# Designing a minibinder against a RidA family protein

The target was a RidA family protein from Gammaproteobacteria.

Target sequence: MSTFTPVIPQGMETYYNDYQFAPAVRSGDLMIISGQLGFNPDGSLPTEPASQIHNAFQAIGYILQSEGLDFDSVIAIDSFHVGDMHQQFQLMIGEKATFIAEPHPAWTAVGVASLAMPEALVEIKVTARIS

Starting design, an 80-residue minibinder: MASKSVELLKKVIEKFERGEKDAEAILEDFEELKKEMKKEGVKDEDYYALDYIYLFWRHFGRSPTIYKNFKKLLKRLEKQ

Computed backbone of the complex, before any changes:
Amino acid sequence: MSTFTPVIPQGMETYYNDYQFAPAVRSGDLMIISGQLGFNPDGSLPTEPASQIHNAFQAIGYILQSEGLDFDSVIAIDSFHVGDMHQQFQLMIGEKATFIAEPHPAWTAVGVASLAMPEALVEIKVTARIS
Amino acid sequence: MASKSVELLKKVIEKFERGEKDAEAILEDFEELKKEMKKEGVKDEDYYALDYIYLFWRHFGRSPTIYKNFKKLLKRLEKQ
């Protein structure tokens, strides 16, 4: 039977119940974390892309922690950026390095026309290996 | 005996129950509550849960799910 298990950290139930997607899912040895936006704790989105990148990684960290994982479990990153892709690629390298050490995960970074919130500049999706 | 964070959370929930539509109108209450929770050494997951309650209320408005999340957090804080 090929099924998956939703991962719904405390506080994130609204995504699942009201917007019909899981914050993450577990399937076999993998956990797939839905793309995270870079909200501040007060619910605003910072104007600086680096701050949104940092905040998105912090949200990913919370989801990993809810399943007893940390950033050492991350094997792939997909990042989606609005605006200057050259600038954001460099900012992403710097911010990612503060969370993830070697071995480096797979990474795809692309520019997109928009994201779900008008002020959103980055969305980061992560795949982790459960051990 | 209720802790300070429990007292503050009950006040925020009361505002929600009375129909407050604008989460930004209670931002100072949320900040005070987070400050007290940190002083009391609550678990990280409870701290983050409060952040997500505010985030969802701010961007998506009032919902039964947000209310349930408030009540769930209250029960957790009351057990410490």

All structures and binding effects described here were predicted by computation, and none was measured.

## Helix 3 and the target's loops

Round 1 tested Y52F. Tyr52, in the binder's helix 3, rested against the target's Gly11, Met12 and Tyr62. The interface was predicted to be less stable after the substitution, so the starting design remained the current lead. The variant could not be placed reliably on the target. Since phenylalanine lacks only the hydroxyl, that group probably mattered, although no hydrogen bond to the target was seen for it.

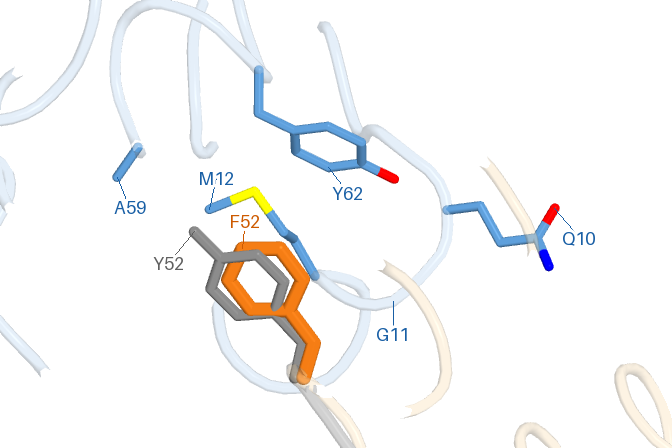
Y52F beside the target's Gly11, Met12 and Tyr62, with the old side chain gray, the new one orange and target residues blue. Here and below, any dashes link polar atoms that lie close in one sampled model; the discussion ignores those that don't recur across predictions.

Round 2 paired E31A+L55F. The binder's Glu31, in helix 2, had no steady partner on the target, while Leu55, in helix 3, lay against the target's Phe39 and Gly43. The computed verdict was detrimental, and the pair was dropped. No dependable binding arrangement emerged. A rigid ring may have fitted poorly in leucine's place, but the two effects could not be separated.

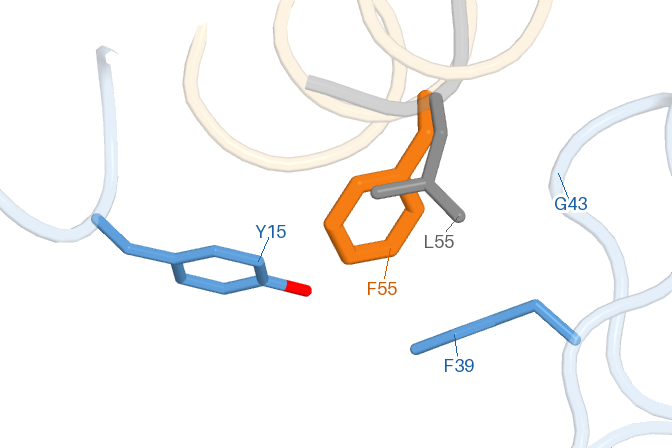
L55F near the target's Tyr15, Phe39 and Gly43.

Round 3 tried L55Y+F60R, replacing the same leucine and the binder's Phe60, which touched the target's Tyr19. Predicted binding weakened relative to the current lead, which was retained. The variant's position on the target was again uncertain. A second ring at position 55 was consistent with limited room there, though exchanging a hydrophobic ring for a charge at position 60 could also have been responsible.

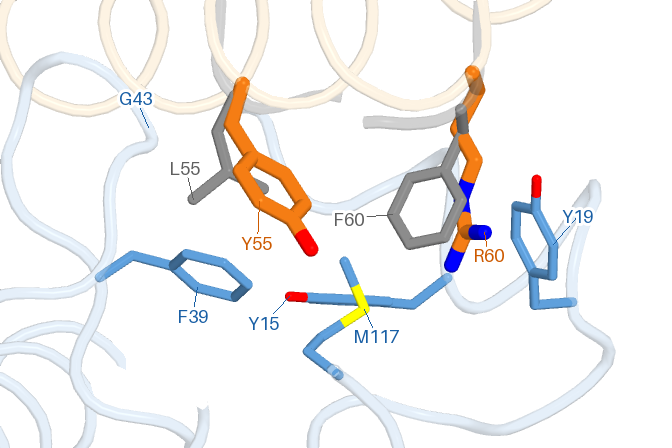
L55Y+F60R, laid onto the earlier design's pose, near the target's Tyr19, Phe39 and Gly43.

Round 4 combined L27E+F56L. The binder's Leu27, in helix 2, grazed the target's Asp42, and Phe56, in helix 3, covered the target's Met12, Thr14 and Tyr15. The variant underperformed the current lead in predicted binding and was set aside. It gave no trustworthy pose. Glutamate may have been repelled by the target's aspartate, or leucine may have suited position 56 poorly.

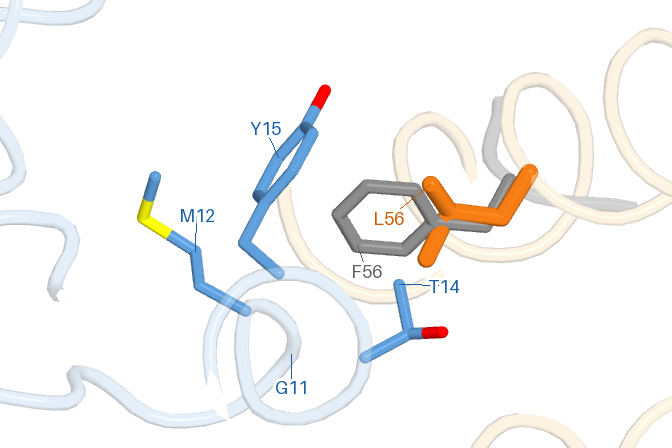
L27E+F56L, showing position 56 near the target's Met12, Thr14 and Tyr15.

Round 5 made the substitution R58K. The binder's Arg58, in helix 3, hydrogen-bonded to the backbone of the target's Asp42 and lay along its Gly43 and Ser44. The modelled interface was about as stable as before, and the current lead stood. Lysine kept only the Gly43 contact, suggesting that arginine's additional interactions contributed little.

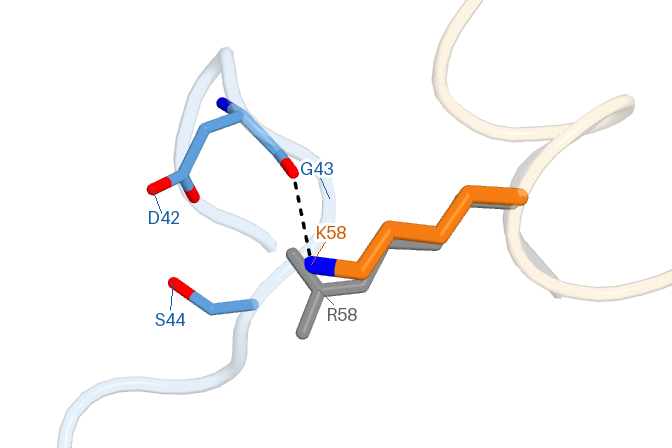
R58K beside the target's Asp42, Gly43 and Ser44.

Round 6 introduced E45V+Y52N, both in helix 3. The binder's Glu45 brushed the target's Gln10 and Tyr62, and Tyr52 still met the target's Gly11, Met12 and Tyr62. The pair was predicted to be detrimental and was not kept. Its contacts could not be established. Asparagine removed a broad aromatic surface, while valine tends to destabilize helices, so either could have contributed.

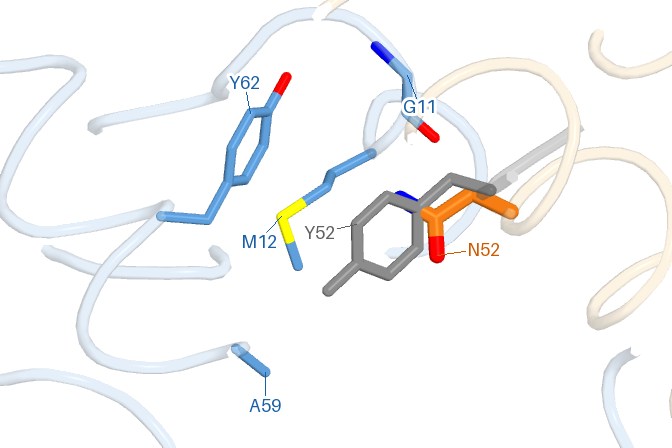
E45V+Y52N, showing position 52 near the target's Gly11, Met12 and Tyr62.

Round 7 tested R58K+L73V. Besides Arg58, with its contacts to the target's Asp42, Gly43 and Ser44, this replaced Leu73 in the binder's helix 4, which only skimmed the target's Gln10. Predicted binding was essentially unchanged, leaving the starting design as the current lead. This time lysine retained the Asp42 backbone bond as well as the Gly43 contact, while valine had no steady partner. Position 58 appeared to accept either long, positive side chain.

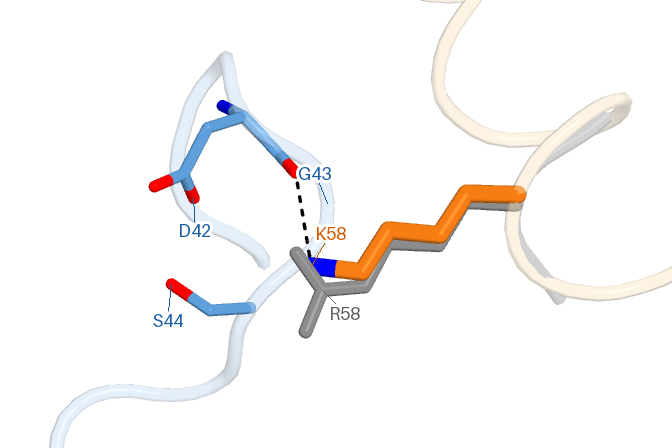
R58K+L73V, showing position 58 beside the target's Asp42, Gly43 and Ser44.

## Helices 3 and 4 along the target's Gln10 to Tyr15

Round 8 turned to R76N. Arg76, in the binder's helix 4, leaned on the target's Gln10 and hydrogen-bonded to it. The variant outperformed the current lead in predicted binding and replaced it. Asparagine only grazed Gln10, although later models showed a hydrogen bond between them. The binder's Asn69 also lost its packing against the target's Glu13, and the binder's Lys72 lost its salt bridge to that residue. These contact changes did not explain the gain.

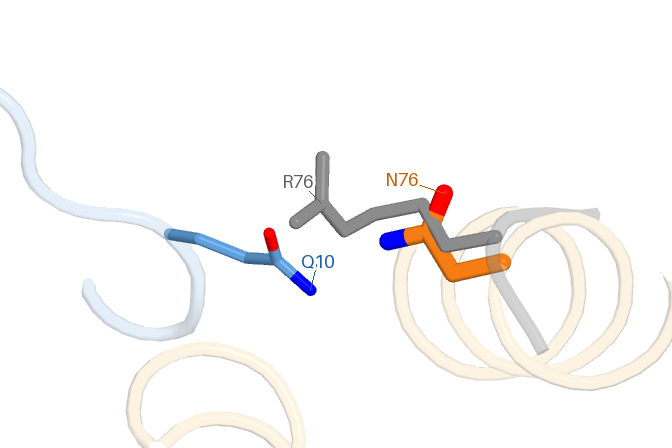
R76N beside the target's Gln10.

Round 9 applied Y48L+F56L to helix 3. The binder's Tyr48 had rested on the target's Tyr62, and Phe56 on the target's Met12, Thr14 and Tyr15. The predicted interface was far less stable, so neither substitution was kept. No reliable pose was found. Losing the ring at position 48 plausibly removed useful packing, but F56L had now appeared in two weaker variants and might have shared the responsibility.

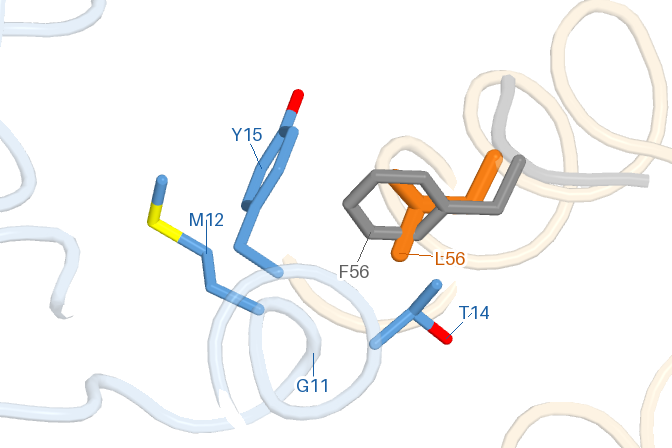
Y48L+F56L, showing position 56 near the target's Met12, Thr14 and Tyr15.

Round 10 tested F56N alone, again replacing the binder's ring beside the target's Met12, Thr14 and Tyr15. The computed verdict was beneficial, and the variant became the current lead. Asparagine kept the Thr14 and Tyr15 contacts and added a hydrogen bond to Tyr15. The binder's Tyr52 and Phe60 now also reached that tyrosine, and its Leu27 settled against the target's Asp42, while packing on the target's Pro41 and Met117 loosened. A small polar side chain probably made room for its neighbors while supplying a bond that leucine could not.

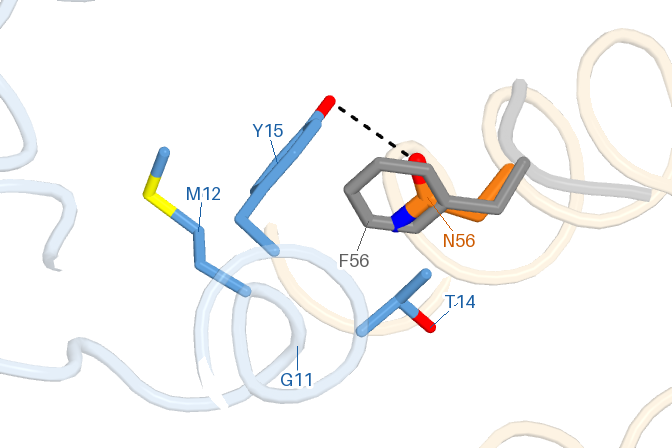
F56N beside the target's Met12, Thr14 and Tyr15.

Round 11 combined D51Y+N56D in helix 3. The binder's Asp51 by then made only glancing contact with the target's Pro41, while Asn56 touched the target's Thr14 and bonded to its Tyr15. Predicted binding weakened greatly, and the current lead was retained. The variant had no well-defined placement. Aspartate cannot donate a hydrogen bond as asparagine can, and its charge is costly to bury, though the new tyrosine might also have fitted badly.

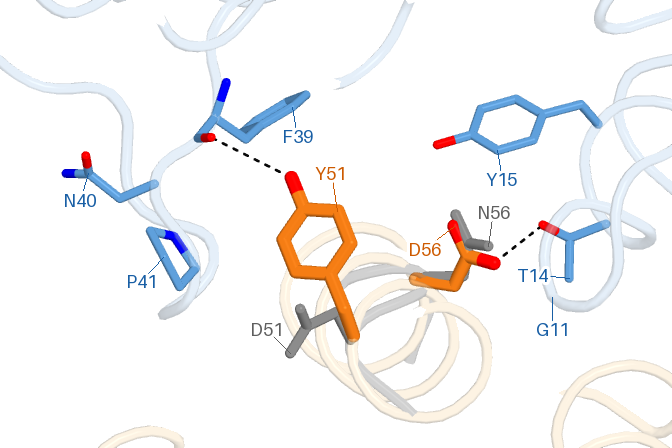
D51Y+N56D near the target's Thr14, Tyr15, Phe39 and Pro41.

## Around the target's Phe39 to Gly43 loop and Tyr62

Round 12 tried D51F+H59Y. The binder's Asp51 grazed the target's Pro41, and His59, further along helix 3, touched the target's Phe39 and Gly43 and bonded to the latter's backbone. The variant was predicted to outperform the current lead, and both substitutions were carried forward. Phe51 packed against Pro41, while Tyr59 preserved histidine's contacts and reached the target's Met117. The binder's Tyr54 also met Gly43, and its Asn69 bonded to the target's Glu13. Added nonpolar coverage of the loop probably helped, though this round could not divide the credit.

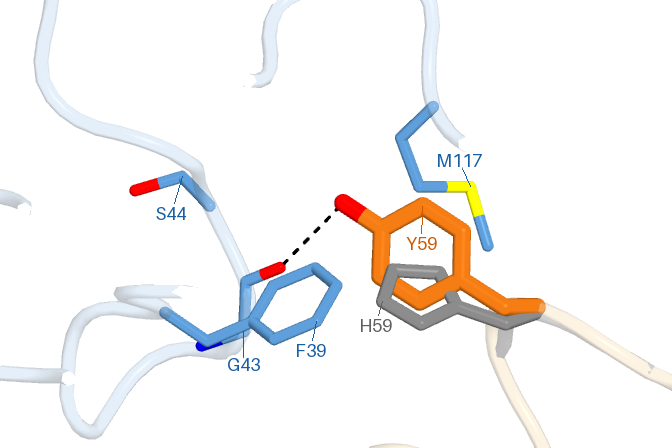
D51F+H59Y, showing position 59 near the target's Phe39, Gly43 and Met117.

Round 13 brought F30Y+E31L to helix 2. The binder's Phe30 had no steady target contact, and Glu31 just reached the target's Asp42. The modelled interface was more stable, making this the current lead. Tyr30 hydrogen-bonded to the backbone of the target's Pro41, and both new residues packed on Asp42. The binder's Tyr54 lost its packing on this loop, and its Tyr52 drew away from the target's Tyr15. The added hydroxyl and the removal of a negative charge beside an aspartate were both plausible contributors.

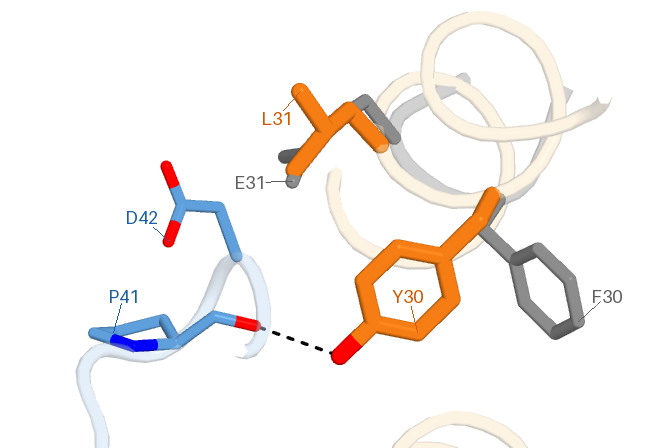
F30Y+E31L beside the target's Pro41 and Asp42.

Round 14 tested A49H+F51W in helix 3, where the binder's Ala49 sat against the target's Gln10 and Phe51 against its Pro41. The computed verdict was detrimental, and the current lead stayed. Histidine nevertheless bonded to Gln10 and touched the target's Gly11, while tryptophan spread over the target's Phe39, Asn40 and Pro41 and bonded to the Asn40 backbone. However, hydrogen bonds from the binder's Asp44 and Asn76 to the target's Gln65 and Gln10, respectively, disappeared. The extra bulk may have shifted the binder at a cost that outweighed the new contacts.

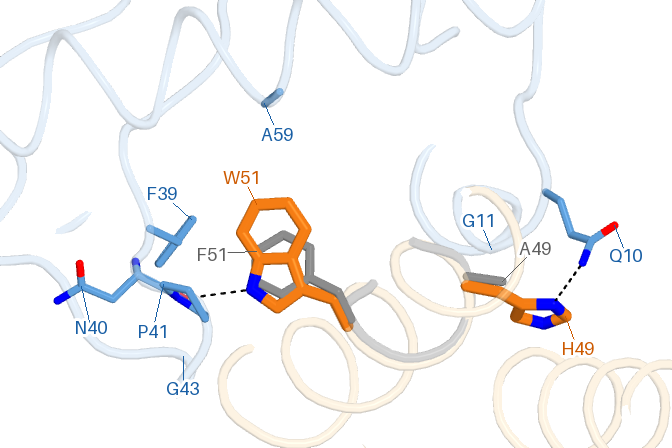
A49H+F51W near the target's Gln10, Gly11, Phe39, Asn40 and Pro41.

Round 15 paired K34R+Y48W. The binder's Lys34, in helix 2, brushed the target's Pro41, and Tyr48 rested on the target's Tyr62. Predicted binding improved, and both substitutions joined the current lead. Arginine packed on Pro41, and tryptophan extended across the target's helical Gln58, Ala59 and Tyr62. The binder's Tyr52 regained the target's Tyr15, though binder Tyr30 lost its packing on target Asp42 and binder Asp44 its bond to target Gln65. A broader ring plausibly suited this helix surface, but arginine may also have helped.

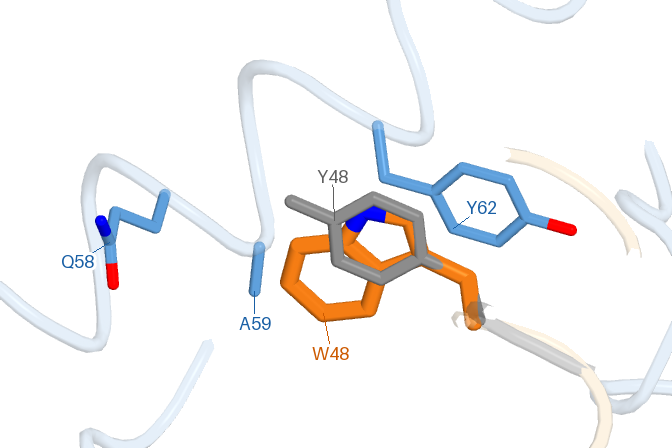
K34R+Y48W, showing position 48 against the target's Gln58, Ala59 and Tyr62.

Round 16 made the single substitution F51V. The binder's Phe51 now contacted both Phe39 and Pro41 of the target. The variant fell far short of the current lead in predicted binding and was discarded. Valine reached only Pro41, and the binder's Leu27 and Leu31 came away from the target's Asp42, although its Tyr54 and Tyr59 gained packing on the loop. The phenyl ring apparently filled a space that valine could not, perhaps also holding helix 2 against the target.

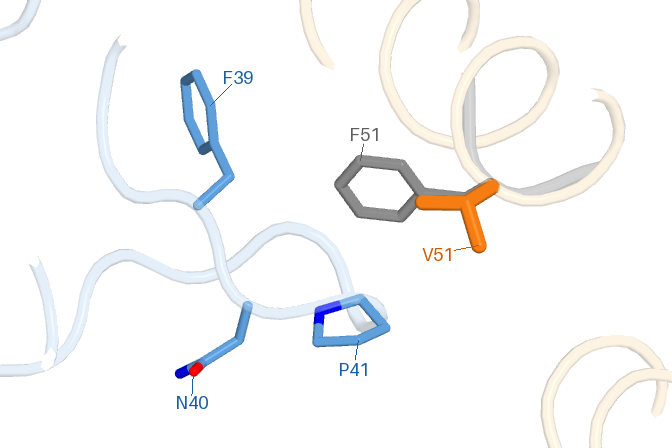
F51V beside the target's Phe39, Asn40 and Pro41.

Round 17 examined Y59N. The binder's Tyr59 touched the target's Phe39 and Met117 and bonded to the backbone of its Gly43. The interface was predicted to be about as stable as before, so tyrosine stayed. Asparagine scarcely reached Phe39 or Met117, and the binder's Leu31 packing and Arg58 hydrogen bond with the target's Asp42 were lost. Position 59 thus seemed less important than its contacts implied, pointing indirectly to Phe51 as the main contributor in round 12.

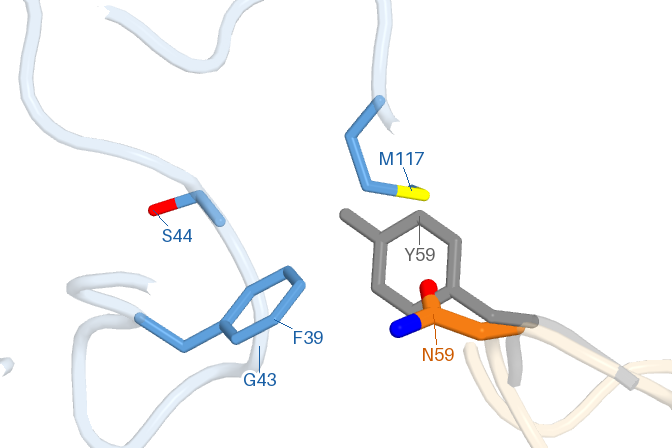
Y59N near the target's Phe39, Gly43 and Met117.

## The target's Gln10 and Glu13

Round 18 tested A49Y alone, replacing the binder's small side chain against the target's Gln10. It was predicted to be detrimental and was not adopted. Tyrosine touched the target's Gln10 and Gly11, and the binder's Asn69 bonded to the target's Glu13. In exchange, binder Asp46 lost its bond to Gln10, and binder Leu27 left the target's Asp42. As with histidine in round 14, a larger residue here coincided with a lost bond to Gln10, suggesting crowding.

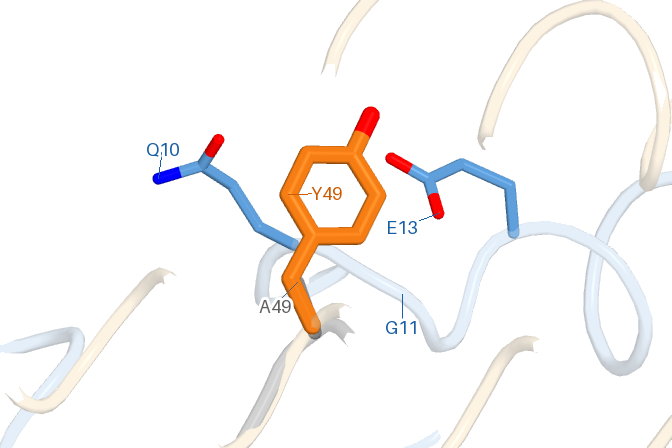
A49Y near the target's Gln10, Gly11 and Glu13.

Round 19 combined N69H+K72S in helix 4. The binder's Asn69 lightly touched the target's Gly11, Glu13 and Thr14, and Lys72 grazed the target's Gln10. Predicted binding weakened, and the current lead was kept. Histidine packed on Glu13, serine had no steady partner, and the binder's Asn76 lost its bond to Gln10. That loss, or the removal of a positive charge near the acidic Glu13, may have accounted for the decline.

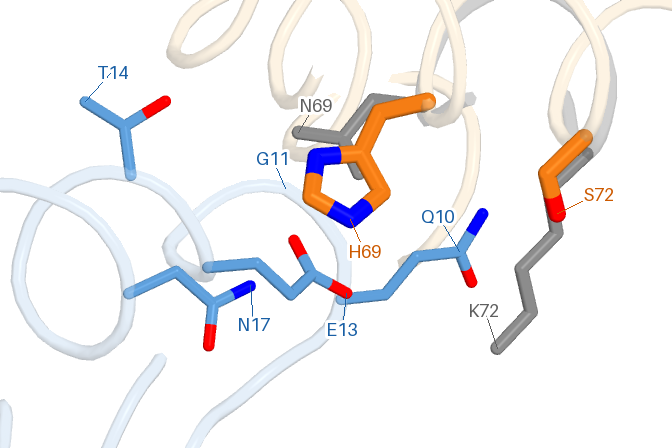
N69H+K72S near the target's Gln10, Gly11, Glu13 and Thr14.

## What the target wanted from a binder

The best design overall came from round 15 and carried F30Y+E31L+K34R+Y48W+D51F+F56N+H59Y+R76N. Its predicted binding was far better than that of the starting design, and its interface was modelled with confidence.

Final design: MASKSVELLKKVIEKFERGEKDAEAILEDYLELRKEMKKEGVKDEDYWALFYIYLNWRYFGRSPTIYKNFKKLLKNLEKQ

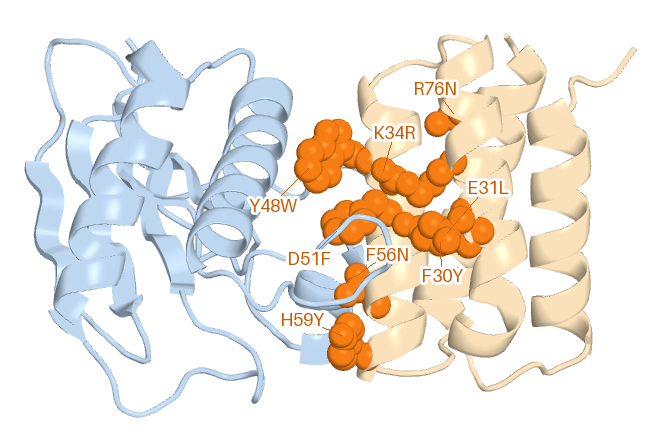
The whole final complex, with the target pale blue, the binder pale orange and side chains differing from the start as orange spheres.

The predictions favored an interface carried by the binder's helix 3. Single substitutions gave the clearest support to phenylalanine at position 51 against the target's Phe39 and Pro41, tyrosine at 52 against its Gly11, Met12 and Tyr62, asparagine at 56 bonding to its Tyr15, and a small residue at 49 beside its Gln10. Asparagine was also preferred to arginine at binder position 76, for unclear reasons.

Paired substitutions gave less direct support to the binder's Trp48 on the target's Tyr62 helix, and to its Tyr30, Leu31 and Arg34 around the target's Pro41 and Asp42. The binder's Leu55 and Phe60 seemed worth preserving, whereas position 58 tolerated lysine and position 59 tolerated asparagine.

The predictions argued against shrinking the binder's Phe51, removing its Tyr52 hydroxyl or enlarging its Ala49. More tentatively, they disfavored rings at position 55, leucine or aspartate at 56, histidine at 69 together with serine at 72, and acidic side chains facing the target's Asp42. Extra contacts alone were a poor guide, since a larger side chain could gain them while costing interactions elsewhere.